# Nanobody substitutions against ClpS

The target was the ATP-dependent Clp protease adapter protein ClpS, from Shinella.

Target sequence: MSNGDTVLTPKTTVKPKLERPRLYKVILVNDDYTPREFVVLVLKAVFGMSEETSHRVMLTAHKMGTSVVVVCARDIAETKAKEATDLAKEAGFPLLFQTEPEE

Starting nanobody, numbered sequentially rather than by an antibody scheme: QVQLVESGGGLVQPGGSLRLSCAASGFTSDILFMGWYRQAPGKQRELVARFFSDGDTDYADSVKGRFTISGDNAKNTVYLQMNSLKPEDTAVYYCNAVPNDASLRVSELLYWGQGTQVTVSS

Backbone model:
């Protein structure tokens, strides 16, 4: 019995291309009702920001309408955005964090 | 152990007054703000007043001019003076507190008391 069936395959070894995971932005949306000190507390406690960075992010949102808080994996971004928004809602503030894909 | 101890609720006639107190203990950091919320049967919990550590205050529109919140930061205590009470002020009043401590878990950033009943009978 002969194994004469030859499959012509490319000789080129295809290296797997490393792709970074699709990343998502967490976006702080400005509002006129949430106190600055509470925004800073949330940024520090939920997102691990320093005092200086949290103030800069909060002020950027105030001036520009929104500010990017962090860019990370989708599940982390969605979890932290929801955690921060829910904390604010329970404290009686309309503070909102959203997610969107990074492009 | 963190505790919020509310007092001062009760039954009062329309036009009467009550003074609520809430003392916070067991916090290892400054408190960013303390406040009062209320919930009537079948309604959502709503803000009544907040007292910030810098002395700023917030009031719901429905209580402005009638209620006054004040605080003693050294004692981590807030007071709600409620004047000209109306039947619609009938609710369970809850104290809350937010510590100014970013090292805490999110679940430890917002504390509620057990509530005190305020009843304004016509």
């Amino acid at each position: 019995m002969s194994n004469g069936d030859t499959v012509l395959t490319p000789k080129t070894t295809v290296k797997p291309k490393l792709e970074r995971p699709r990343l998502y932005k967490v976006i702080l949306v400005n509002d006129d009702y949430t106190p600055r000190e509470f925004v800073v507390l949330v940024l520090k406690a939920v997102f691990g920001m320093s005092e200086e960075t949290s103030h800069r992010v909060m002020l950027t949102a105030h001036k520009m309408g929104t500010s990017v808080v962090v860019v990370c994996a989708r599940d982390i971004a969605e979890t932290k955005a929801k955690e921060a928004t829910d904390l604010a809602k329970e404290a009686g503030f309309p503070l909102l964090f959203q997610t969107e894909p990074e492009e | 152990q963190v505790q919020l101890v509310e007092s001062g609720g009760g039954l009062v006639q329309p036009g009467g007054s009550l003074r609520l107190s809430c003392a916070a203990s067991g916090f290892t950091s400054d408190i960013l703000f303390m406040g009062w919320y209320r919930q009537a049967p079948g309604k959502q919990r709503e803000l009544v007043a907040r007292f910030f550590s810098d002395g700023d205050t917030d009031y719901a529109d429905s209580v402005k001019g009638r209620f006054t919140i004040s605080g003693d930061n050294a004692k981590n205590t807030v007071y709600l003076q409620m004047n000209s009470l109306k039947p619609e002020d009938t609710a369970v009043y809850y104290c809350n507190a937010v510590p100014n401590d970013a090292s805490l878990r999110v679940s430890e950033l917002l504390y509620w008391g057990q509530g005190t009943q305020v009843t304004v009978s016509s």

All structures and binding effects described here were predicted by computation, not measured.

## Mutant 1

The first substitution changed the binder's leucine 110 to isoleucine. Leu110, in CDR3, had rested against the target's Glu90. With isoleucine in place, the binder was predicted to outperform the starting design, and it became the parent, the best design so far and the basis for further substitutions.

Ile110 kept Glu90 and also reached the target's Leu87 and Ala91. Branching closer to the backbone probably suited this helical surface better.

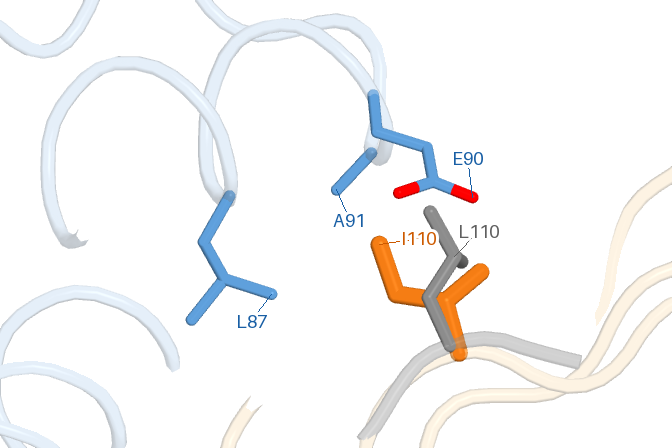
Leucine 110 to isoleucine beside Leu87, Glu90 and Ala91, with the old side chain gray, the new one orange and target residues blue. The close-ups each come from a single predicted structure, whose polar contacts are dashed; the text counts only contacts that most of the models share.

## Mutant 2

This mutant changed leucine 32 to serine, phenylalanine 33 to asparagine and leucine 109 to threonine. In CDR1, Leu32 had touched the target's Glu37 and Phe38, and Phe33 its Phe38 and Phe93; in CDR3, Leu109 had touched its Leu87. Upon these substitutions, the modelled complex formed far less readily than the parent's.

No reliable binding arrangement emerged. Replacing greasy side chains with smaller polar ones probably removed hydrophobic contact, though no single substitution could be blamed.

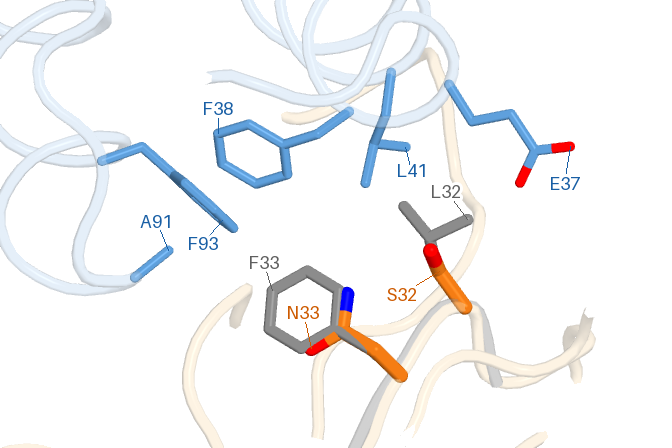
Phenylalanine 33 to asparagine and leucine 32 to serine, overlaid on the parent's pose near the target's Glu37, Phe38 and Phe93.

## Mutant 3

Here phenylalanine 33 to tyrosine was made alone, on the ring that lay against the target's Phe38 and Phe93. Computationally, this binder bound very unfavorably compared with the parent.

It could not be placed on the target with confidence. The added hydroxyl may have been hard to accommodate in this parent, but no contacts were available to show why.

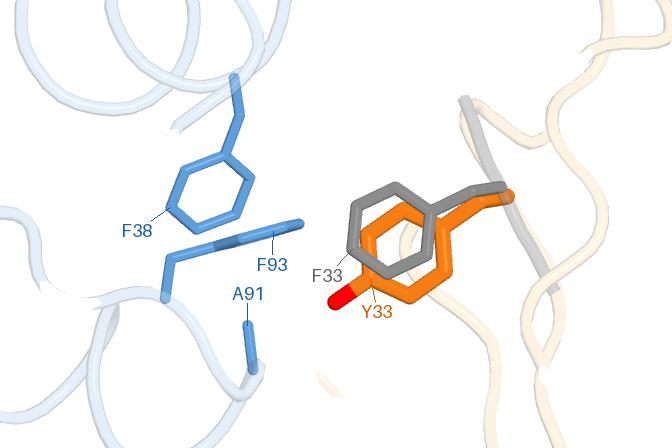
Phenylalanine 33 to tyrosine near the target's Phe38, Ala91 and Phe93.

## Mutant 4

The substitutions were leucine 32 to phenylalanine, aspartate 56 to glutamate and proline 99 to leucine. Leu32 had contacted the target's Glu37 and Phe38, Asp56 in CDR2 had no lasting partner, and Pro99 in CDR3 had only grazed the target's Leu41. Together they improved predicted affinity, and all three passed into the new parent.

The new residues kept the same partners, or lack of them, but the surroundings shifted. The binder's Phe33 left Phe38 for the target's Ala91, its Val98 also met Ala91, and its Arg50 gained a hydrogen bond to that residue's backbone. Closer seating around Ala91 may have explained the gain, which could not be assigned to one substitution.

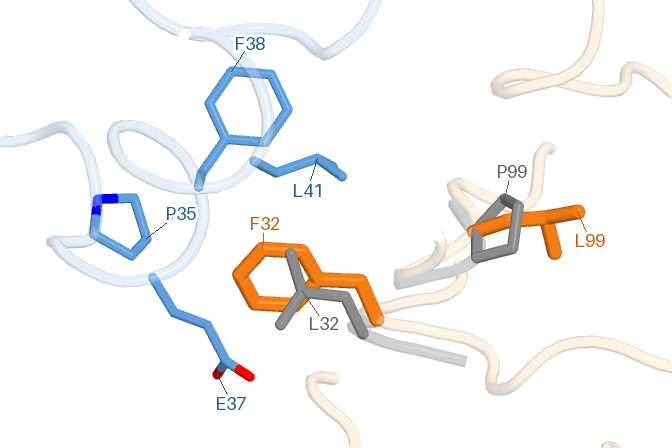
Leucine 32 to phenylalanine and proline 99 to leucine near the target's Pro35, Glu37, Phe38 and Leu41.

## Mutant 5

This mutant combined phenylalanine 33 to tyrosine, asparagine 100 to histidine and leucine 109 to isoleucine. Phe33 had lain against the target's Ala91 and Phe93, Asn100 in CDR3 had hydrogen-bonded to its Glu37, and Leu109 had met its Leu87. The variant was expected to bind much more weakly than the parent.

Tyr33 added a hydrogen bond to the Ala91 backbone and Ile109 kept Leu87, but His100 only brushed Glu37. The binder's Phe32 traded Glu37 for the target's Pro35 and Phe93, while its Phe52 lost Pro35. Losing hold of Glu37 was a plausible cost, though the substitutions were not separated.

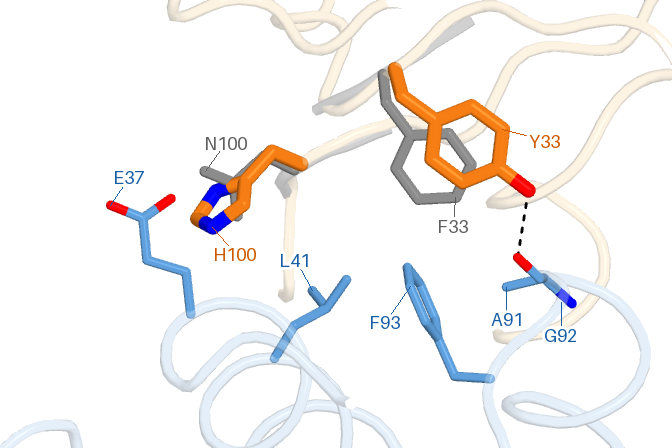
Phenylalanine 33 to tyrosine and asparagine 100 to histidine near the target's Glu37, Ala91 and Phe93.

## Mutant 6

The substitution was arginine 50 to serine, in CDR2. Arg50 had hydrogen-bonded to the backbone of the target's Ala91 and Gly92 and leaned on its Phe93. With serine in place, the binder was predicted to underperform the parent by a wide margin.

No dependable pose was found. Arginine offers hydrogen-bond donors at the end of a long chain, and serine was probably too short to replace them.

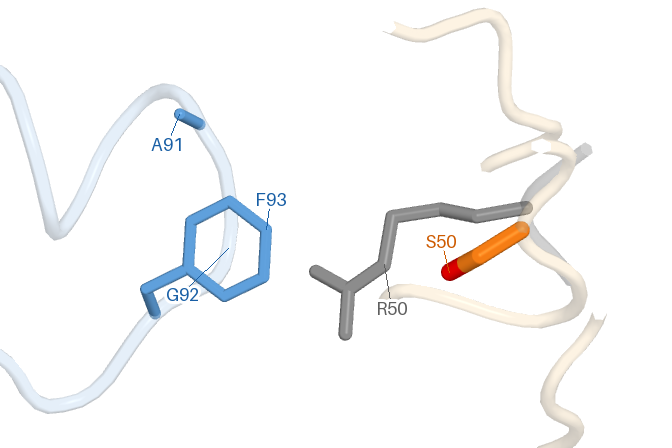
Arginine 50 to serine, overlaid on the parent's pose near the target's Ala91, Gly92 and Phe93.

## Mutant 7

This mutant changed aspartate 54 to asparagine, at a CDR2 position with no persistent target contact in the parent. Upon substitution, the modelled complex formed about as readily, and the parent was retained.

Asn54 found no partner either, so the charge here seemed to matter little.

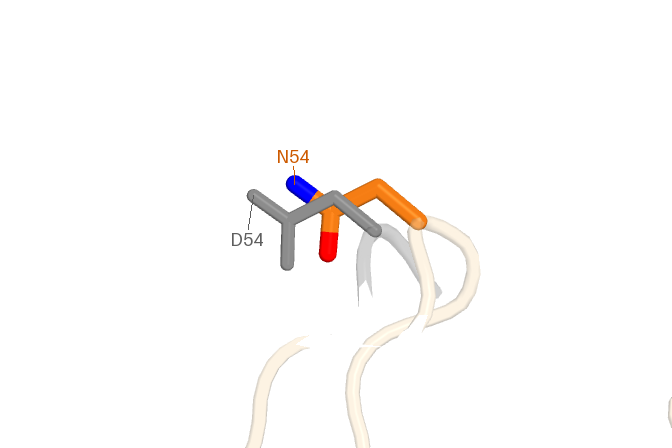
Aspartate 54 to asparagine, with no target residue close enough to draw.

## Mutant 8

Next came isoleucine 110 to phenylalanine. Ile110 had sat against the target's Leu87, Glu90 and Ala91. Computationally, the mutant compared very poorly with the parent.

Phe110 touched the same residues, but the binder's Val98 lost Ala91. The bulky ring may have wedged neighboring parts of the interface apart.

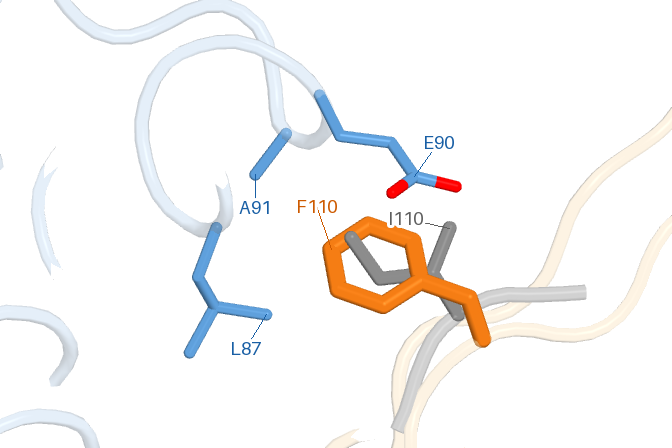
Isoleucine 110 to phenylalanine beside the target's Leu87, Glu90 and Ala91.

## Mutant 9

Phenylalanine 33 to tyrosine was made alone again, now in the parent from mutant 4, where Phe33 contacted the target's Ala91 and Phe93. The substitution improved predicted affinity, and this mutant became the parent.

Tyr33 kept both contacts and hydrogen-bonded to the Ala91 backbone, while the binder's Phe32 gained the target's Pro35 and Phe93. The contrast with mutant 3 suggested that the intervening substitutions had positioned the ring so its hydroxyl could find a partner. It also pointed to His100, Ile109 or both as the trouble in mutant 5.

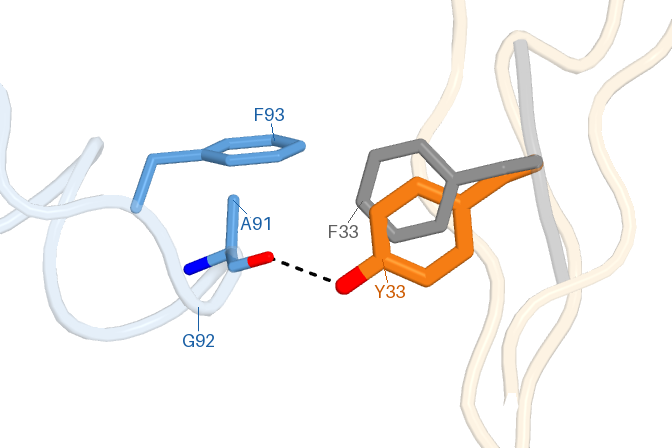
Phenylalanine 33 to tyrosine beside the target's Ala91, Gly92 and Phe93.

## Mutant 10

The substitutions were phenylalanine 32 to tyrosine, arginine 50 to lysine and alanine 102 to tyrosine. Phe32 had contacted the target's Pro35, Glu37, Phe38 and Phe93; Arg50 had engaged its Ala91, Gly92 and Phe93; and Ala102 in CDR3 had met its Lys44 and Ala45. One would have expected this variant to bind far more weakly than the parent.

Its position on the target was uncertain. Lysine kept the charge but lacked arginine's flat, branched donor group, and either tyrosine might have crowded its site.

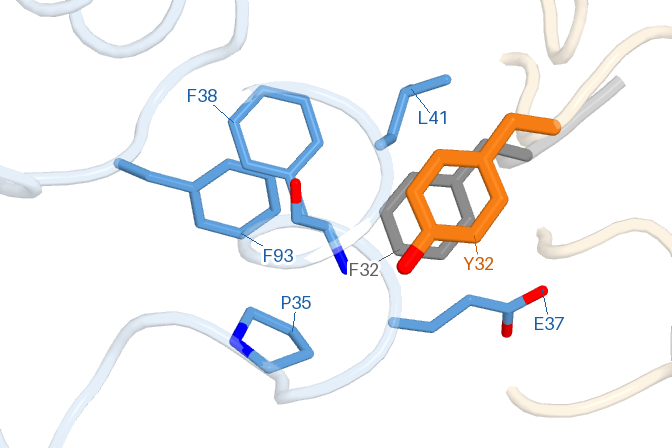
Phenylalanine 32 to tyrosine near the target's Pro35, Glu37, Phe38 and Phe93.

## Mutant 11

This mutant changed tyrosine 33 to alanine, arginine 50 to glycine and alanine 102 to aspartate. Tyr33 and Arg50 had both bonded to the target's Ala91 backbone and touched its Phe93, while Ala102 had lain against its Lys44 and Ala45. With these in place, the binder was predicted to fall far short of the parent.

No convincing complex resulted. Removing both large side chains probably stripped away support at Ala91 and Phe93, and the aspartate's own effect remained unknown.

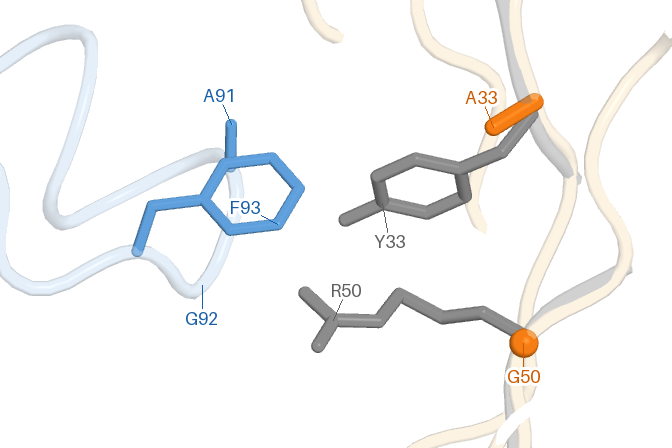
Tyrosine 33 to alanine and arginine 50 to glycine, overlaid on the parent's pose near the target's Ala91, Gly92 and Phe93.

## Mutant 12

The substitution was isoleucine 110 to asparagine, at the side chain covering the target's Leu87, Glu90 and Ala91. Upon this change, the modelled complex formed much less readily than the parent's.

The mutant had no trustworthy pose. A polar amide presumably suited this largely nonpolar patch poorly. Together with mutants 1 and 8, this suggested that both shape and hydrophobicity mattered here.

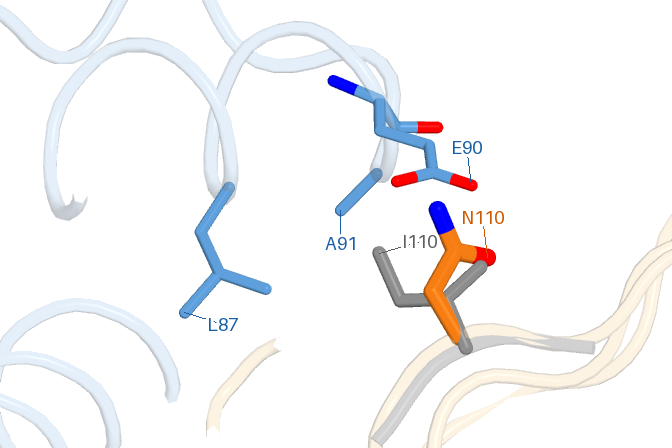
Isoleucine 110 to asparagine, overlaid on the parent's pose near the target's Leu87, Glu90 and Ala91.

## Mutant 13

Here the change was arginine 50 to aspartate, replacing the residue that bonded to the target's Ala91 and Gly92 backbone and touched its Phe93. Computationally, this binder bound far less favorably than the parent.

No clear docking arrangement remained. Aspartate is short and cannot donate hydrogen bonds when charged, so it was probably a poor partner for backbone carbonyl oxygens.

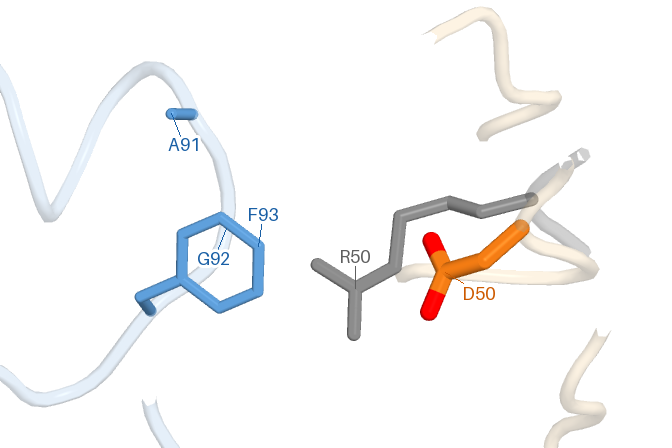
Arginine 50 to aspartate, overlaid on the parent's pose near the target's Ala91, Gly92 and Phe93.

## Mutant 14

This mutant changed valine 98 to threonine, in CDR3. Val98 had rested on the target's Ala91. The substitution sharply weakened predicted affinity.

The binder could no longer be positioned reliably. Threonine has nearly valine's shape, so the likely cost was placing a hydroxyl in nonpolar surroundings.

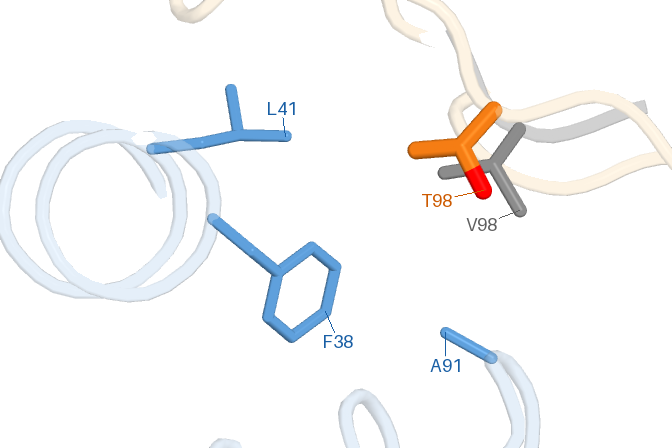
Valine 98 to threonine near the target's Phe38, Leu41 and Ala91.

## Mutant 15

The substitution was phenylalanine 32 to isoleucine. Phe32 had spanned the target's Pro35, Glu37, Phe38 and Phe93. The variant was expected to bind about as tightly as the parent, which was retained.

Ile32 kept Glu37 and Phe38 and exchanged the others for the target's Leu41. The binder's Ser53 gained a hydrogen bond to Glu37 and its Val98 met Phe38, but its Arg50 lost the bond to Ala91 and its Trp112 stopped packing against Glu90. These gains and losses apparently balanced.

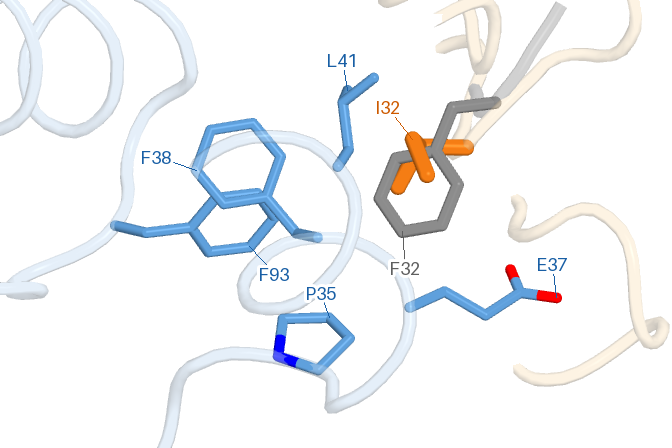
Phenylalanine 32 to isoleucine near the target's Pro35, Glu37, Phe38, Leu41 and Phe93.

## Mutant 16

This mutant combined phenylalanine 32 to leucine, valine 106 to threonine and leucine 109 to lysine. Phe32 had covered the target's Pro35, Glu37, Phe38 and Phe93; Val106 in CDR3 had touched its Glu83 and Leu87; and Leu109 had also touched Leu87. With these in place, the binder was predicted to do much worse than the parent.

No credible pose emerged. Since earlier parents had carried Leu32, the polar groups introduced beside Leu87 were the likelier cause, though neither was tested alone.

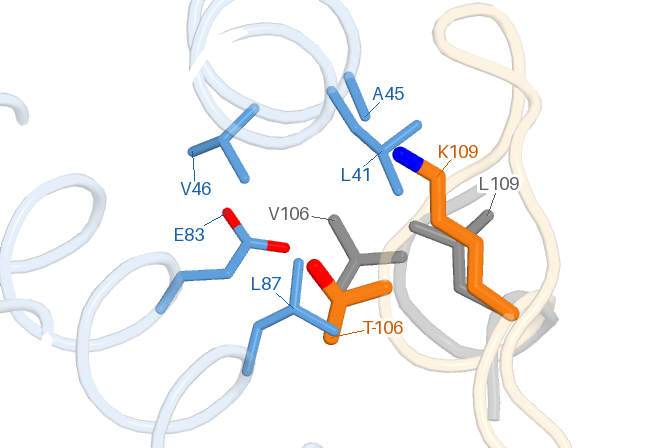
Valine 106 to threonine and leucine 109 to lysine, overlaid on the parent's pose near the target's Glu83 and Leu87.

## Mutant 17

The change was arginine 50 to tryptophan. Arg50 had touched the target's Phe93 and bonded to the backbone of its Ala91 and Gly92. Upon substitution, the modelled complex formed far less readily than the parent's.

Trp50 lay against Gly92 and Phe93 but made no backbone hydrogen bond. Bulk seemed unable to replace arginine's combination of reach and hydrogen bonding, which serine and aspartate had also lacked.

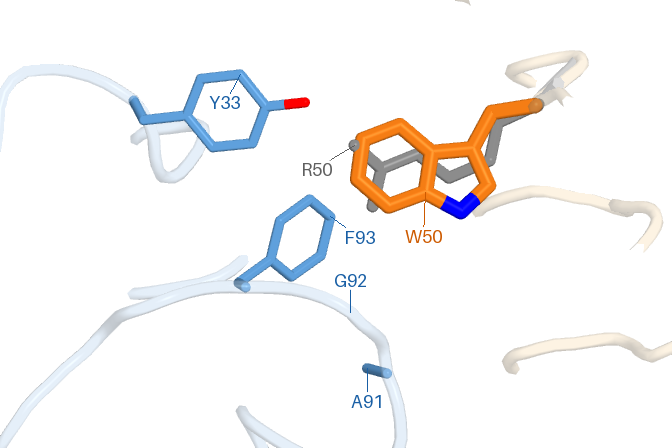
Arginine 50 to tryptophan near the target's own Tyr33, Ala91, Gly92 and Phe93.

## Mutant 18

This mutant changed valine 98 to methionine, replacing a compact contact with the target's Ala91. Computationally, it bound very unfavorably compared with the parent.

Met98 left Ala91 and reached the target's Phe38, Leu41 and Leu87. Meanwhile, the binder's Phe32 lost Pro35, and its Tyr33 lost both Phe93 and the bond to Ala91. The longer side chain probably disturbed CDR1. Alongside mutant 14, this suggested a position that had to be both small and nonpolar.

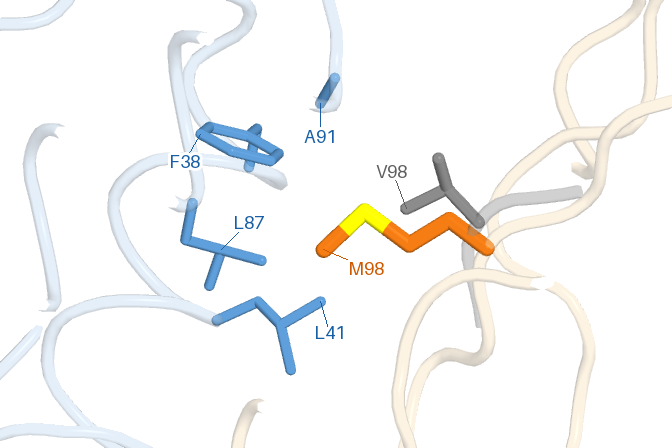
Valine 98 to methionine near the target's Phe38, Leu41, Leu87 and Ala91.

## The final design and the target's preferences

The best design was mutant 9, with a confidently modelled interface and far better predicted binding than the start. It carried leucine 32 to phenylalanine, phenylalanine 33 to tyrosine, aspartate 56 to glutamate, proline 99 to leucine and leucine 110 to isoleucine.

Final sequence: QVQLVESGGGLVQPGGSLRLSCAASGFTSDIFYMGWYRQAPGKQRELVARFFSDGETDYADSVKGRFTISGDNAKNTVYLQMNSLKPEDTAVYYCNAVLNDASLRVSELIYWGQGTQVTVSS

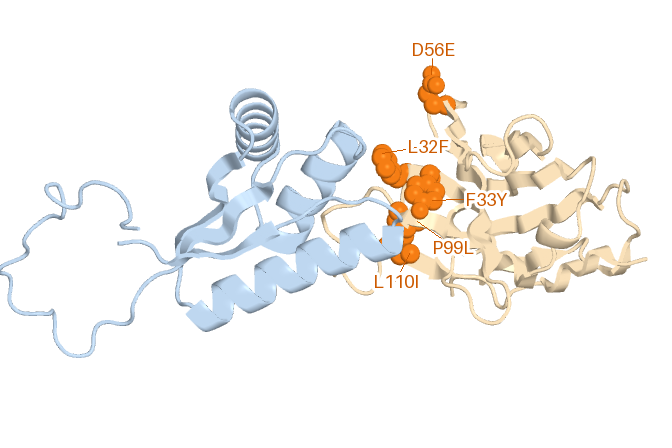
The final complex, with the target pale blue, the binder pale orange and side chains differing from the start as orange spheres.

The predictions favored hydrogen bonds to the target's backbone where its helix gave way to a loop, at Ala91 and Gly92. The binder's Arg50 bonded to both, and its Tyr33 and framework Tyr37 to Ala91, while Arg50, Tyr33 and Phe52 lay against the target's Phe93. No tested replacement for Arg50 held up, and Tyr33 helped only after the substitutions of mutant 4.

Around that center, they favored well-fitted hydrophobic side chains on the binder: phenylalanine or isoleucine at 32 against the target's Glu37 and Phe38, valine at 98 against Ala91, and isoleucine at 110 against Leu87, Glu90 and Ala91. The binder's Val106 and Leu109 also covered Leu87, its Ala102 met Lys44 and Ala45, and its framework Trp112 bonded to Glu90, although none was tested alone. Charge at binder position 54 made little difference.

The changes to avoid, by these predictions, were replacing Arg50, putting polar groups at the hydrophobic contacts, and enlarging positions 98 or 110, where extra bulk came at the expense of neighboring contacts.